Nanobody substitutions against a TfoX N-terminal domain

A loop methionine is the hub of this site on a TfoX N-terminal domain-containing protein from the Terrabacteria group, with the starting nanobody's side chains gathered around it. All structures and binding verdicts here come from computation, not experiment.

Target sequence: MIGGPTEARFWSVAEPLLADAAVTRSTMMGLPCLRADGRFFASFDRRNTALLVKLPAARVDELVESGAAEPFAPSGRRFREWASIGSGRPDAWPALLREAFAFVAGQGSSGD

Starting nanobody: EVQLVESGGGLVQAGGSLRLSCVASGITYSLDNMAWYRQPPGNERDWVATILGGNTYYADSVKGRFTVSRDNAKNTLYLQMNSLEPEDTATYYCWDMYNDIWGQGTLVTVSS

Predicted complex (target, then binder):
Amino acid sequence: MIGGPTEARFWSVAEPLLADAAVTRSTMMGLPCLRADGRFFASFDRRNTALLVKLPAARVDELVESGAAEPFAPSGRRFREWASIGSGRPDAWPALLREAFAFVAGQGSSGD
Amino acid sequence: EVQLVESGGGLVQAGGSLRLSCVASGITYSLDNMAWYRQPPGNERDWVATILGGNTYYADSVKGRFTVSRDNAKNTLYLQMNSLEPEDTATYYCWDMYNDIWGQGTLVTVSS
């Protein structure tokens, strides 16, 4: 049963965000995902049992450098605005999901 | 500056076939992270088929009927659609995940 308990955890962590009218469940490249006003911001990668989140490139670089995330490079070329967070760090998932939602929604924490 | 242009849509009777094309122009690169989506009238874009990292994936509703493929020499992604049903009626879009760009779409209408 691929993606069972860990995929269920993704949806459990996503549930508070789904209360926002802007957030919908969807499918990104065949993977379960979340959209904010139609824009993808997070997904569960069944193949690597990992959370994928869309973040600014500098933030992705920070997470990768610190070891908090891995690069996302399914074809060998790194996606600059996507980070992969393994299921061994599930306590990091809620905050990163909120951060990705804020990034894609636009001005969430831009601090005019 | 990558642009995607879909073509090959049209009116077809149920049980018929169409082949859609998505021509990529701009900077040359491989078509390794591409997907087809469709938007039925009045609905969100739904995932149809994907090429990701050399593998192909399909939504359950189209498995066995649709085939995604590519011709890198022509920078073209294809969707072969067989055994078409009225519920396949939609505007079909290609999506380049790496560059996060969409084509303008091509309309497929399947009549009973």

Numbering runs sequentially along each chain, without an antibody scheme. The methionine is target M29, contacted by binder A35, Y37, W47, T50, W95 and M97. Nearby, a target loop presents F72, P74, S75, R77 and F79. Every substitution is in the binder, and each variant is built on and compared with the baseline, the best design so far.

1. T50R is judged against the baseline, and its predicted binding is far worse. T50, in CDR2, rests against target M29, whereas the arginine variant has no reliable placement. A long, charged side chain probably fits poorly beside this nonpolar residue.

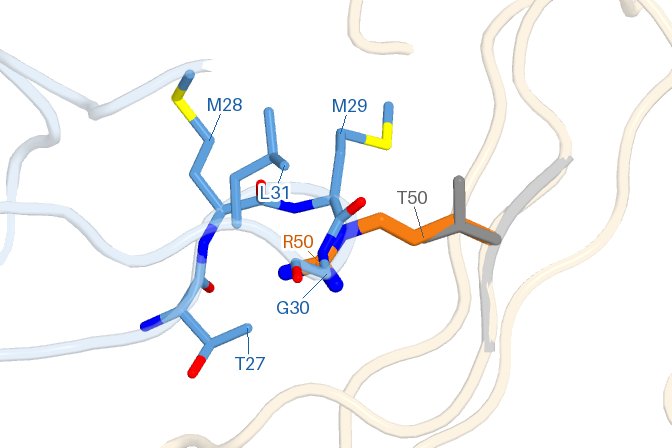
T50R overlaid on the baseline pose near target M28, M29 and G30, with the old side chain gray, the new one orange and target residues blue. Each close-up shows one of several predicted models, with close polar atoms joined by dashes; the text counts only contacts that most of the models share.

2. G53D/D100V likely disfavors complex formation, and strongly. G53 in CDR2 only grazes target P74 and S75, while D100 in CDR3 forms a salt bridge with target K54. No dependable complex emerges. Valine cannot keep that charge pair and aspartate may crowd the loop, but the effects cannot be separated.

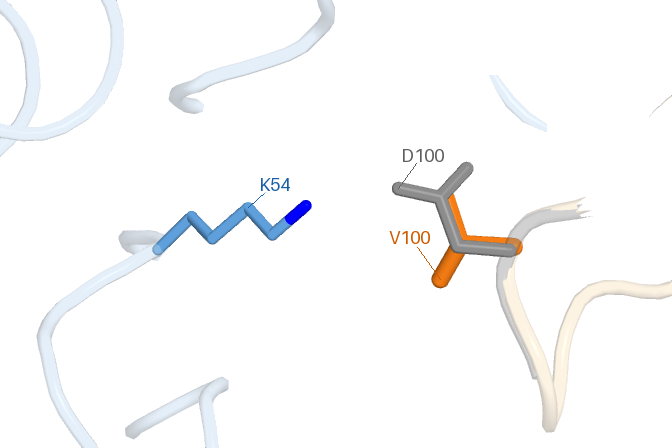
D100V overlaid on the baseline pose beside target K54.

3. L31I, modelled with the target, seems no different as a binder. Neither side chain at this CDR1 position makes a lasting target contact, which probably explains the indifference. The baseline keeps leucine.

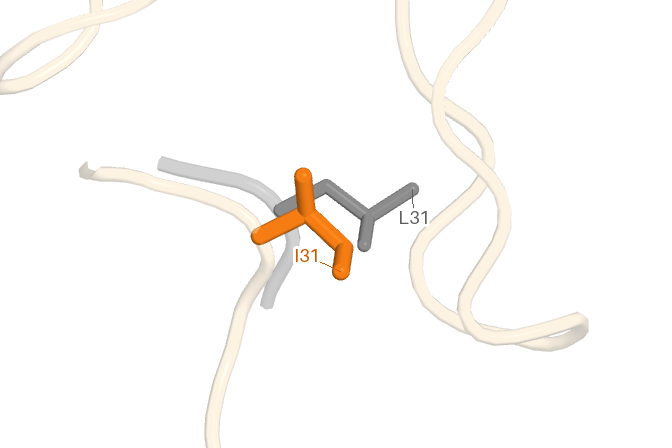
L31I, with no target residue close enough to draw.

4. For Y98Q, the computed call is far worse. Y98 in CDR3 lies against target R77 and F79, where an aromatic ring can partner both a guanidinium group and another ring. Glutamine lacks that broad face, a plausible reason why the binding mode becomes uncertain.

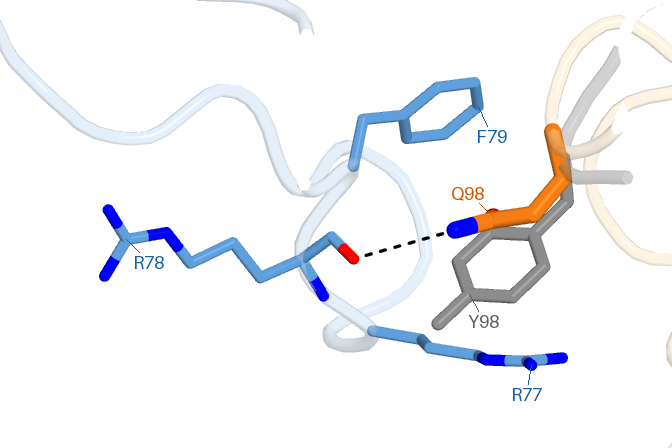
Y98Q beside target R77, R78 and F79.

5. With N33S/M97I, the modelled association deteriorates sharply. N33 in CDR1 hydrogen-bonds to target S75 and touches F79, and M97 in CDR3 nestles among target M28, M29, F72, F79 and W82. The variant has no convincing pose. Branched isoleucine may fit this hydrophobic pocket less well than flexible methionine, though neither substitution is tested alone.

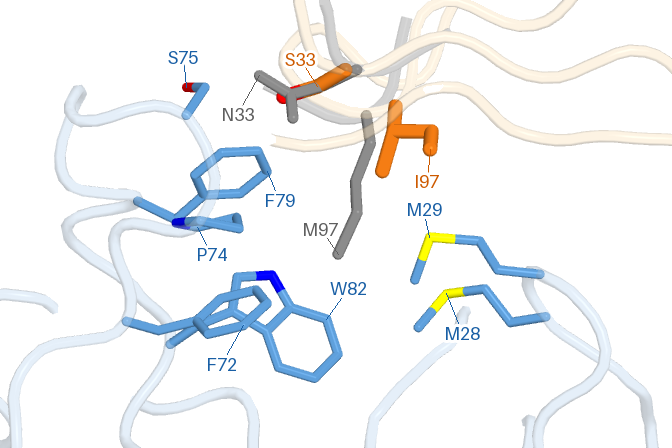
N33S/M97I near target M28, M29, F72, S75, F79 and W82.

6. A35I/L52Y/Y57E is predicted to bind far worse than the baseline. A35 in CDR1 touches target M29. In CDR2, L52 meets target P74, and Y57 lies along target R47 and hydrogen-bonds to it. The variant cannot be placed with confidence. Crowding at 35 or loss of the ring at 57 could be responsible, even though glutamate could in principle pair with arginine.

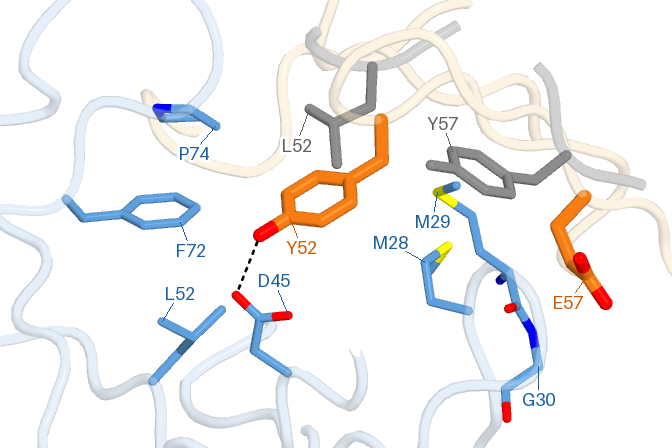
The L52Y and Y57E substitutions near target M29, D45, F72 and P74.

7. D32F/T50I/L52F likely weighs heavily against complex formation. The original residues touch target S75, M29 and P74, respectively. All the replacements are larger and nonpolar, yet no trustworthy pose results, so added hydrophobic surface alone appears insufficient.

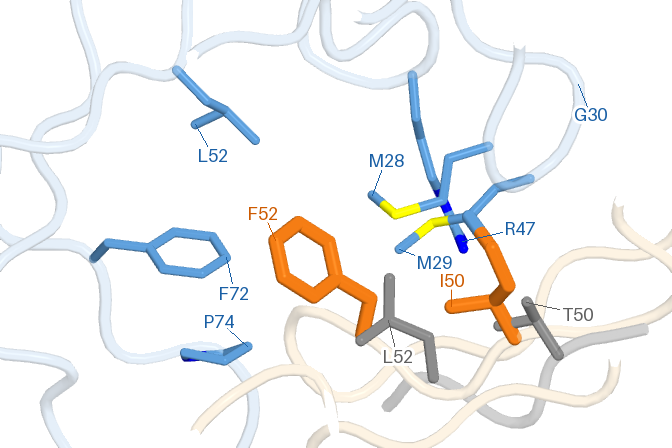
The T50I and L52F substitutions near target M29, R47, F72 and P74.

8. A35T/L52R/Y98F is, in the model, seemingly a much weaker binder, with no settled position. It adds bulk against target M29, puts a charge by target P74 and removes the hydroxyl from the ring facing target R77 and F79. Any of these could matter.

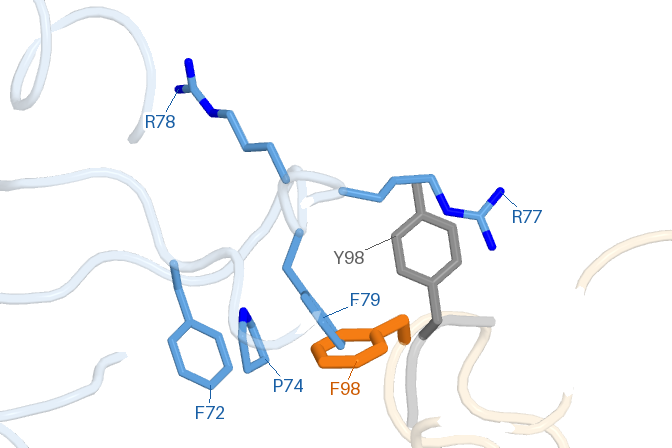
Y98F overlaid on the baseline pose near target R77 and F79.

9. The computed call on Y57W/W95F is far worse. Both positions stay aromatic, but the ring by target R47 grows and loses its hydroxyl, while the CDR3 ring against target M28, M29 and F40 shrinks. The pose is unresolved, suggesting that ring shape matters at one or both positions.

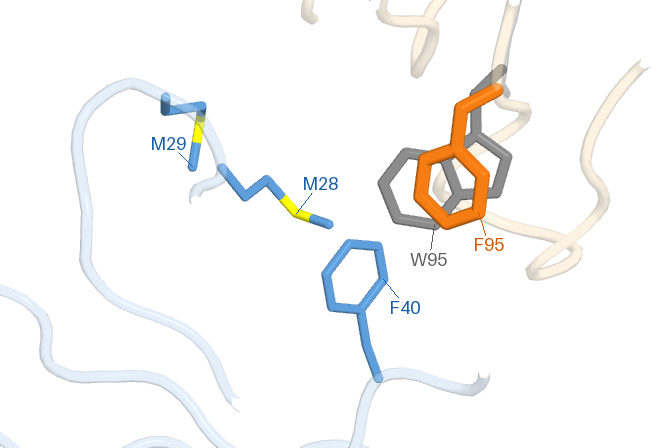
W95F beside target M28, M29 and F40.

10. With N33W/A35L/T50W, predicted association falls steeply. Compact residues facing target S75, F79 and M29 all become bulky, and no credible complex is found. Overfilling the space around the methionine is a reasonable guess.

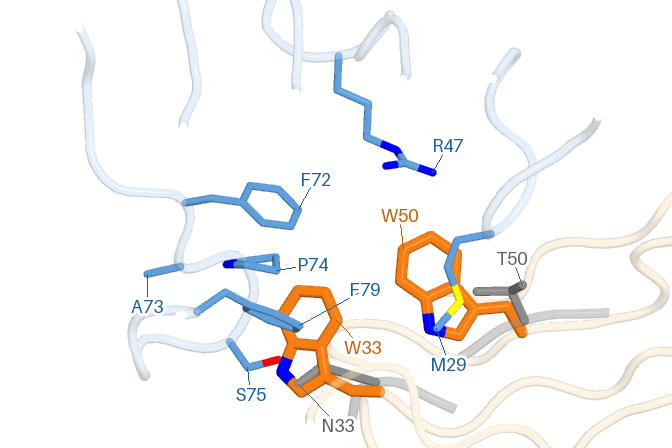
N33W and T50W overlaid on the baseline pose near target M29, P74, S75 and F79.

11. Y98L is judged far worse in predicted binding. Like glutamine, leucine in place of the ring against target R77 and F79 leaves the pose in doubt. Since both a polar and a nonpolar replacement fare badly alone, the position seems to need more than hydrophobicity, perhaps tyrosine's flat shape.

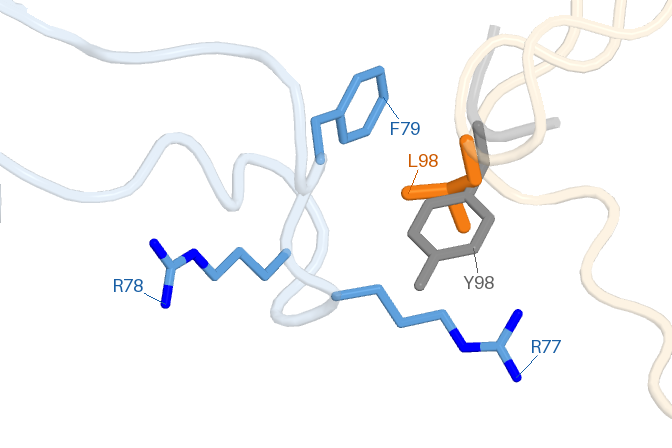
Y98L beside target R77, R78 and F79.

12. L52K/Y98H likely disfavors complex formation by a wide margin. Lysine brings charge to the contact with target P74, and histidine offers target R77 and F79 a smaller, more polar ring. No firm pose is obtained. The sensitivity of position 98 could explain this without implicating lysine.

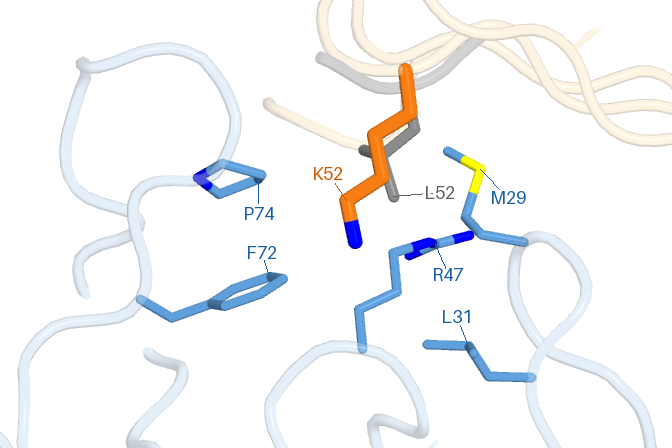
L52K overlaid on the baseline pose near target M29, R47, F72 and P74.

13. L52Y, modelled in the complex, is seemingly a stronger binder. Leucine reaches only target P74, while tyrosine also contacts target M29, L31, R47 and F72 and hydrogen-bonds to target D45. Binder Y98 gains a hydrogen bond to target R77 as well. The ring appears to fill unused space, which suggests that variant 6 suffers from its other substitutions. L52Y enters the baseline.

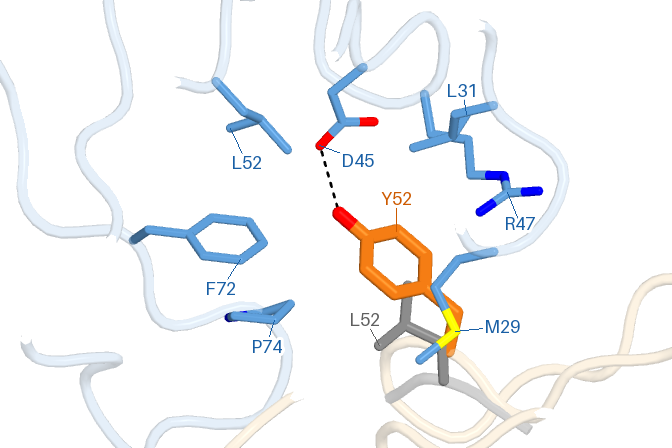
L52Y among target M29, L31, D45, R47, F72 and P74.

14. For T50V/Y52W, the computed call is far worse, and the pose becomes unreliable. Valine removes a hydroxyl beside target M29 at little change in size. Tryptophan is wider than tyrosine and may not reproduce its fit or its bond to target D45. Either could be the cause, and the baseline stands.

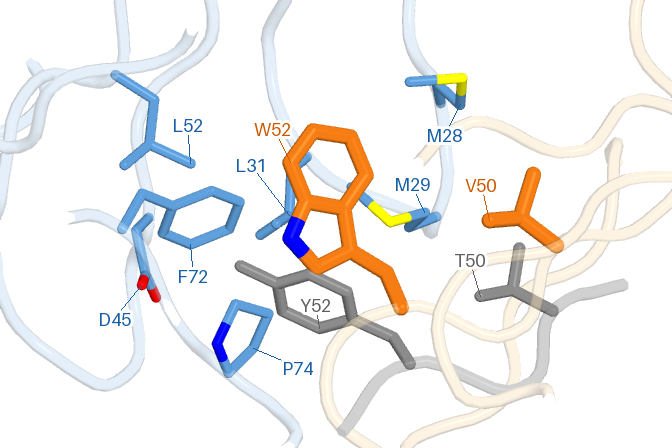
T50V/Y52W near target M29, L31, D45, F72 and P74.

15. With Y29V/T50N, the predicted association improves. Binder Y29 in CDR1 leans on target R77, a contact that valine gives up, while N50 touches target M29 just as threonine does. The contacts do not explain the gain, and neither substitution can be credited alone. Both are carried forward.

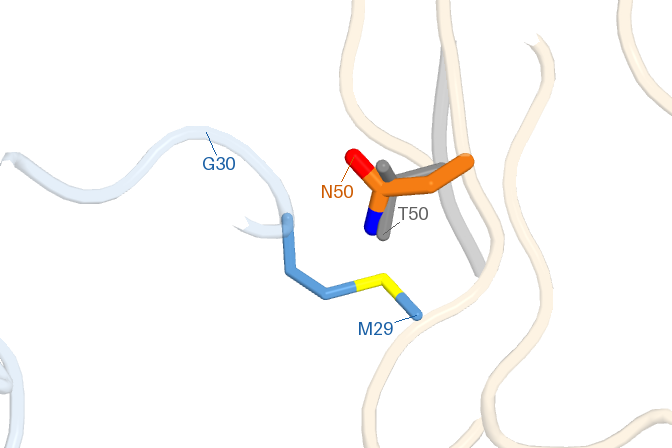
T50N beside target M29 and G30.

16. N55S is judged about equivalent to the baseline in predicted binding. N55 in CDR2 only brushes target R47, and serine makes no persistent contact. So marginal an interaction apparently contributes little. The baseline keeps asparagine.

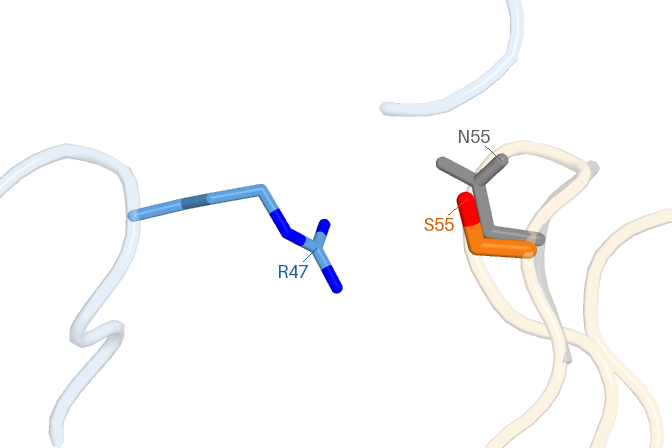
N55S near target R47.

17. L31I/N33S/Y52I likely favors complex formation. Binder I31 stays clear of the target, and S33 keeps the contact with target F79 but loses the hydrogen bond to S75. I52 retains target P74 while giving up tyrosine's contacts with M29, L31 and F72. The backbone of binder G53 now bonds to target S75, and Y98 loses its hydrogen bond to target R77. Smaller side chains may let CDR2 settle differently, though the gain cannot be assigned to any one of them. All three are kept, and the tolerance of N33S here points toward M97I as the problem in variant 5.

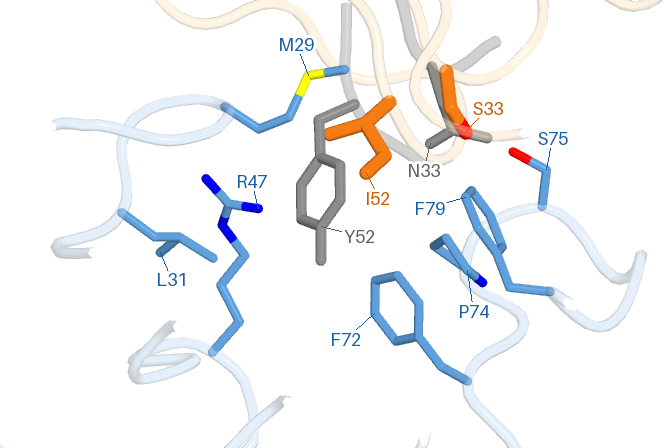
N33S and Y52I near target M29, F72, P74, S75 and F79.

The best design overall is variant 17, which carries Y29V/L31I/N33S/T50N/L52I relative to the start. It is predicted to bind far better than the starting nanobody, and its interface is modelled with confidence.

Final nanobody: EVQLVESGGGLVQAGGSLRLSCVASGITVSIDSMAWYRQPPGNERDWVANIIGGNTYYADSVKGRFTVSRDNAKNTLYLQMNSLEPEDTATYYCWDMYNDIWGQGTLVTVSS

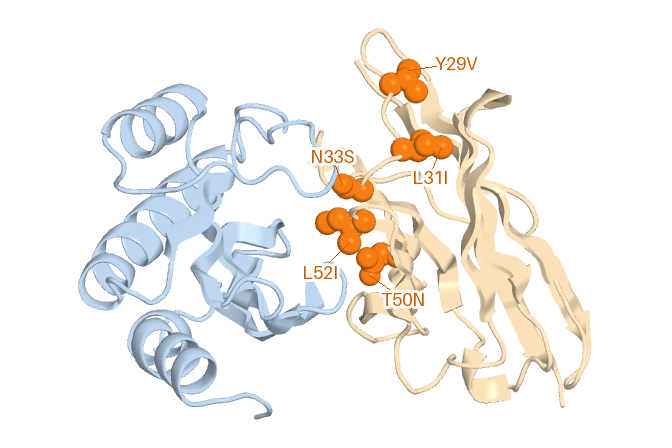
The final complex, with the target pale blue, the binder pale orange and side chains that differ from the start as orange spheres.

The predictions favor a hydrophobic enclosure for target M28 and M29, formed by binder W95 and M97, with W47 also covering M29. Binder Y37 and W102 meet target F40. Polar anchors run from binder Y37 to the target T27 backbone, from the binder R45 backbone to target R35, from the binder G53 backbone to target S75, and from binder D100 to target K54. Tyrosine is favored at 98, against target R77 and F79, and is retained at 57, against target R47. Of these binder positions, only 98 is probed by single substitutions.

Near target M29 and F79, the favored designs have compact residues: alanine at binder position 35, polar asparagine or threonine at 50, and serine or asparagine at 33. Position 52 suits an uncharged side chain covering target P74, either tyrosine or, alongside S33, isoleucine. Binder positions 31 and 55 tolerate the conservative swaps tried. The clearest things to avoid are arginine at 50 and glutamine or leucine at 98. With less certainty, since the evidence comes from combined substitutions, the predictions also discourage enlarging A35, placing a hydrophobic residue at 50 or a positive charge at 52, and replacing G53, Y57, W95, M97 or D100.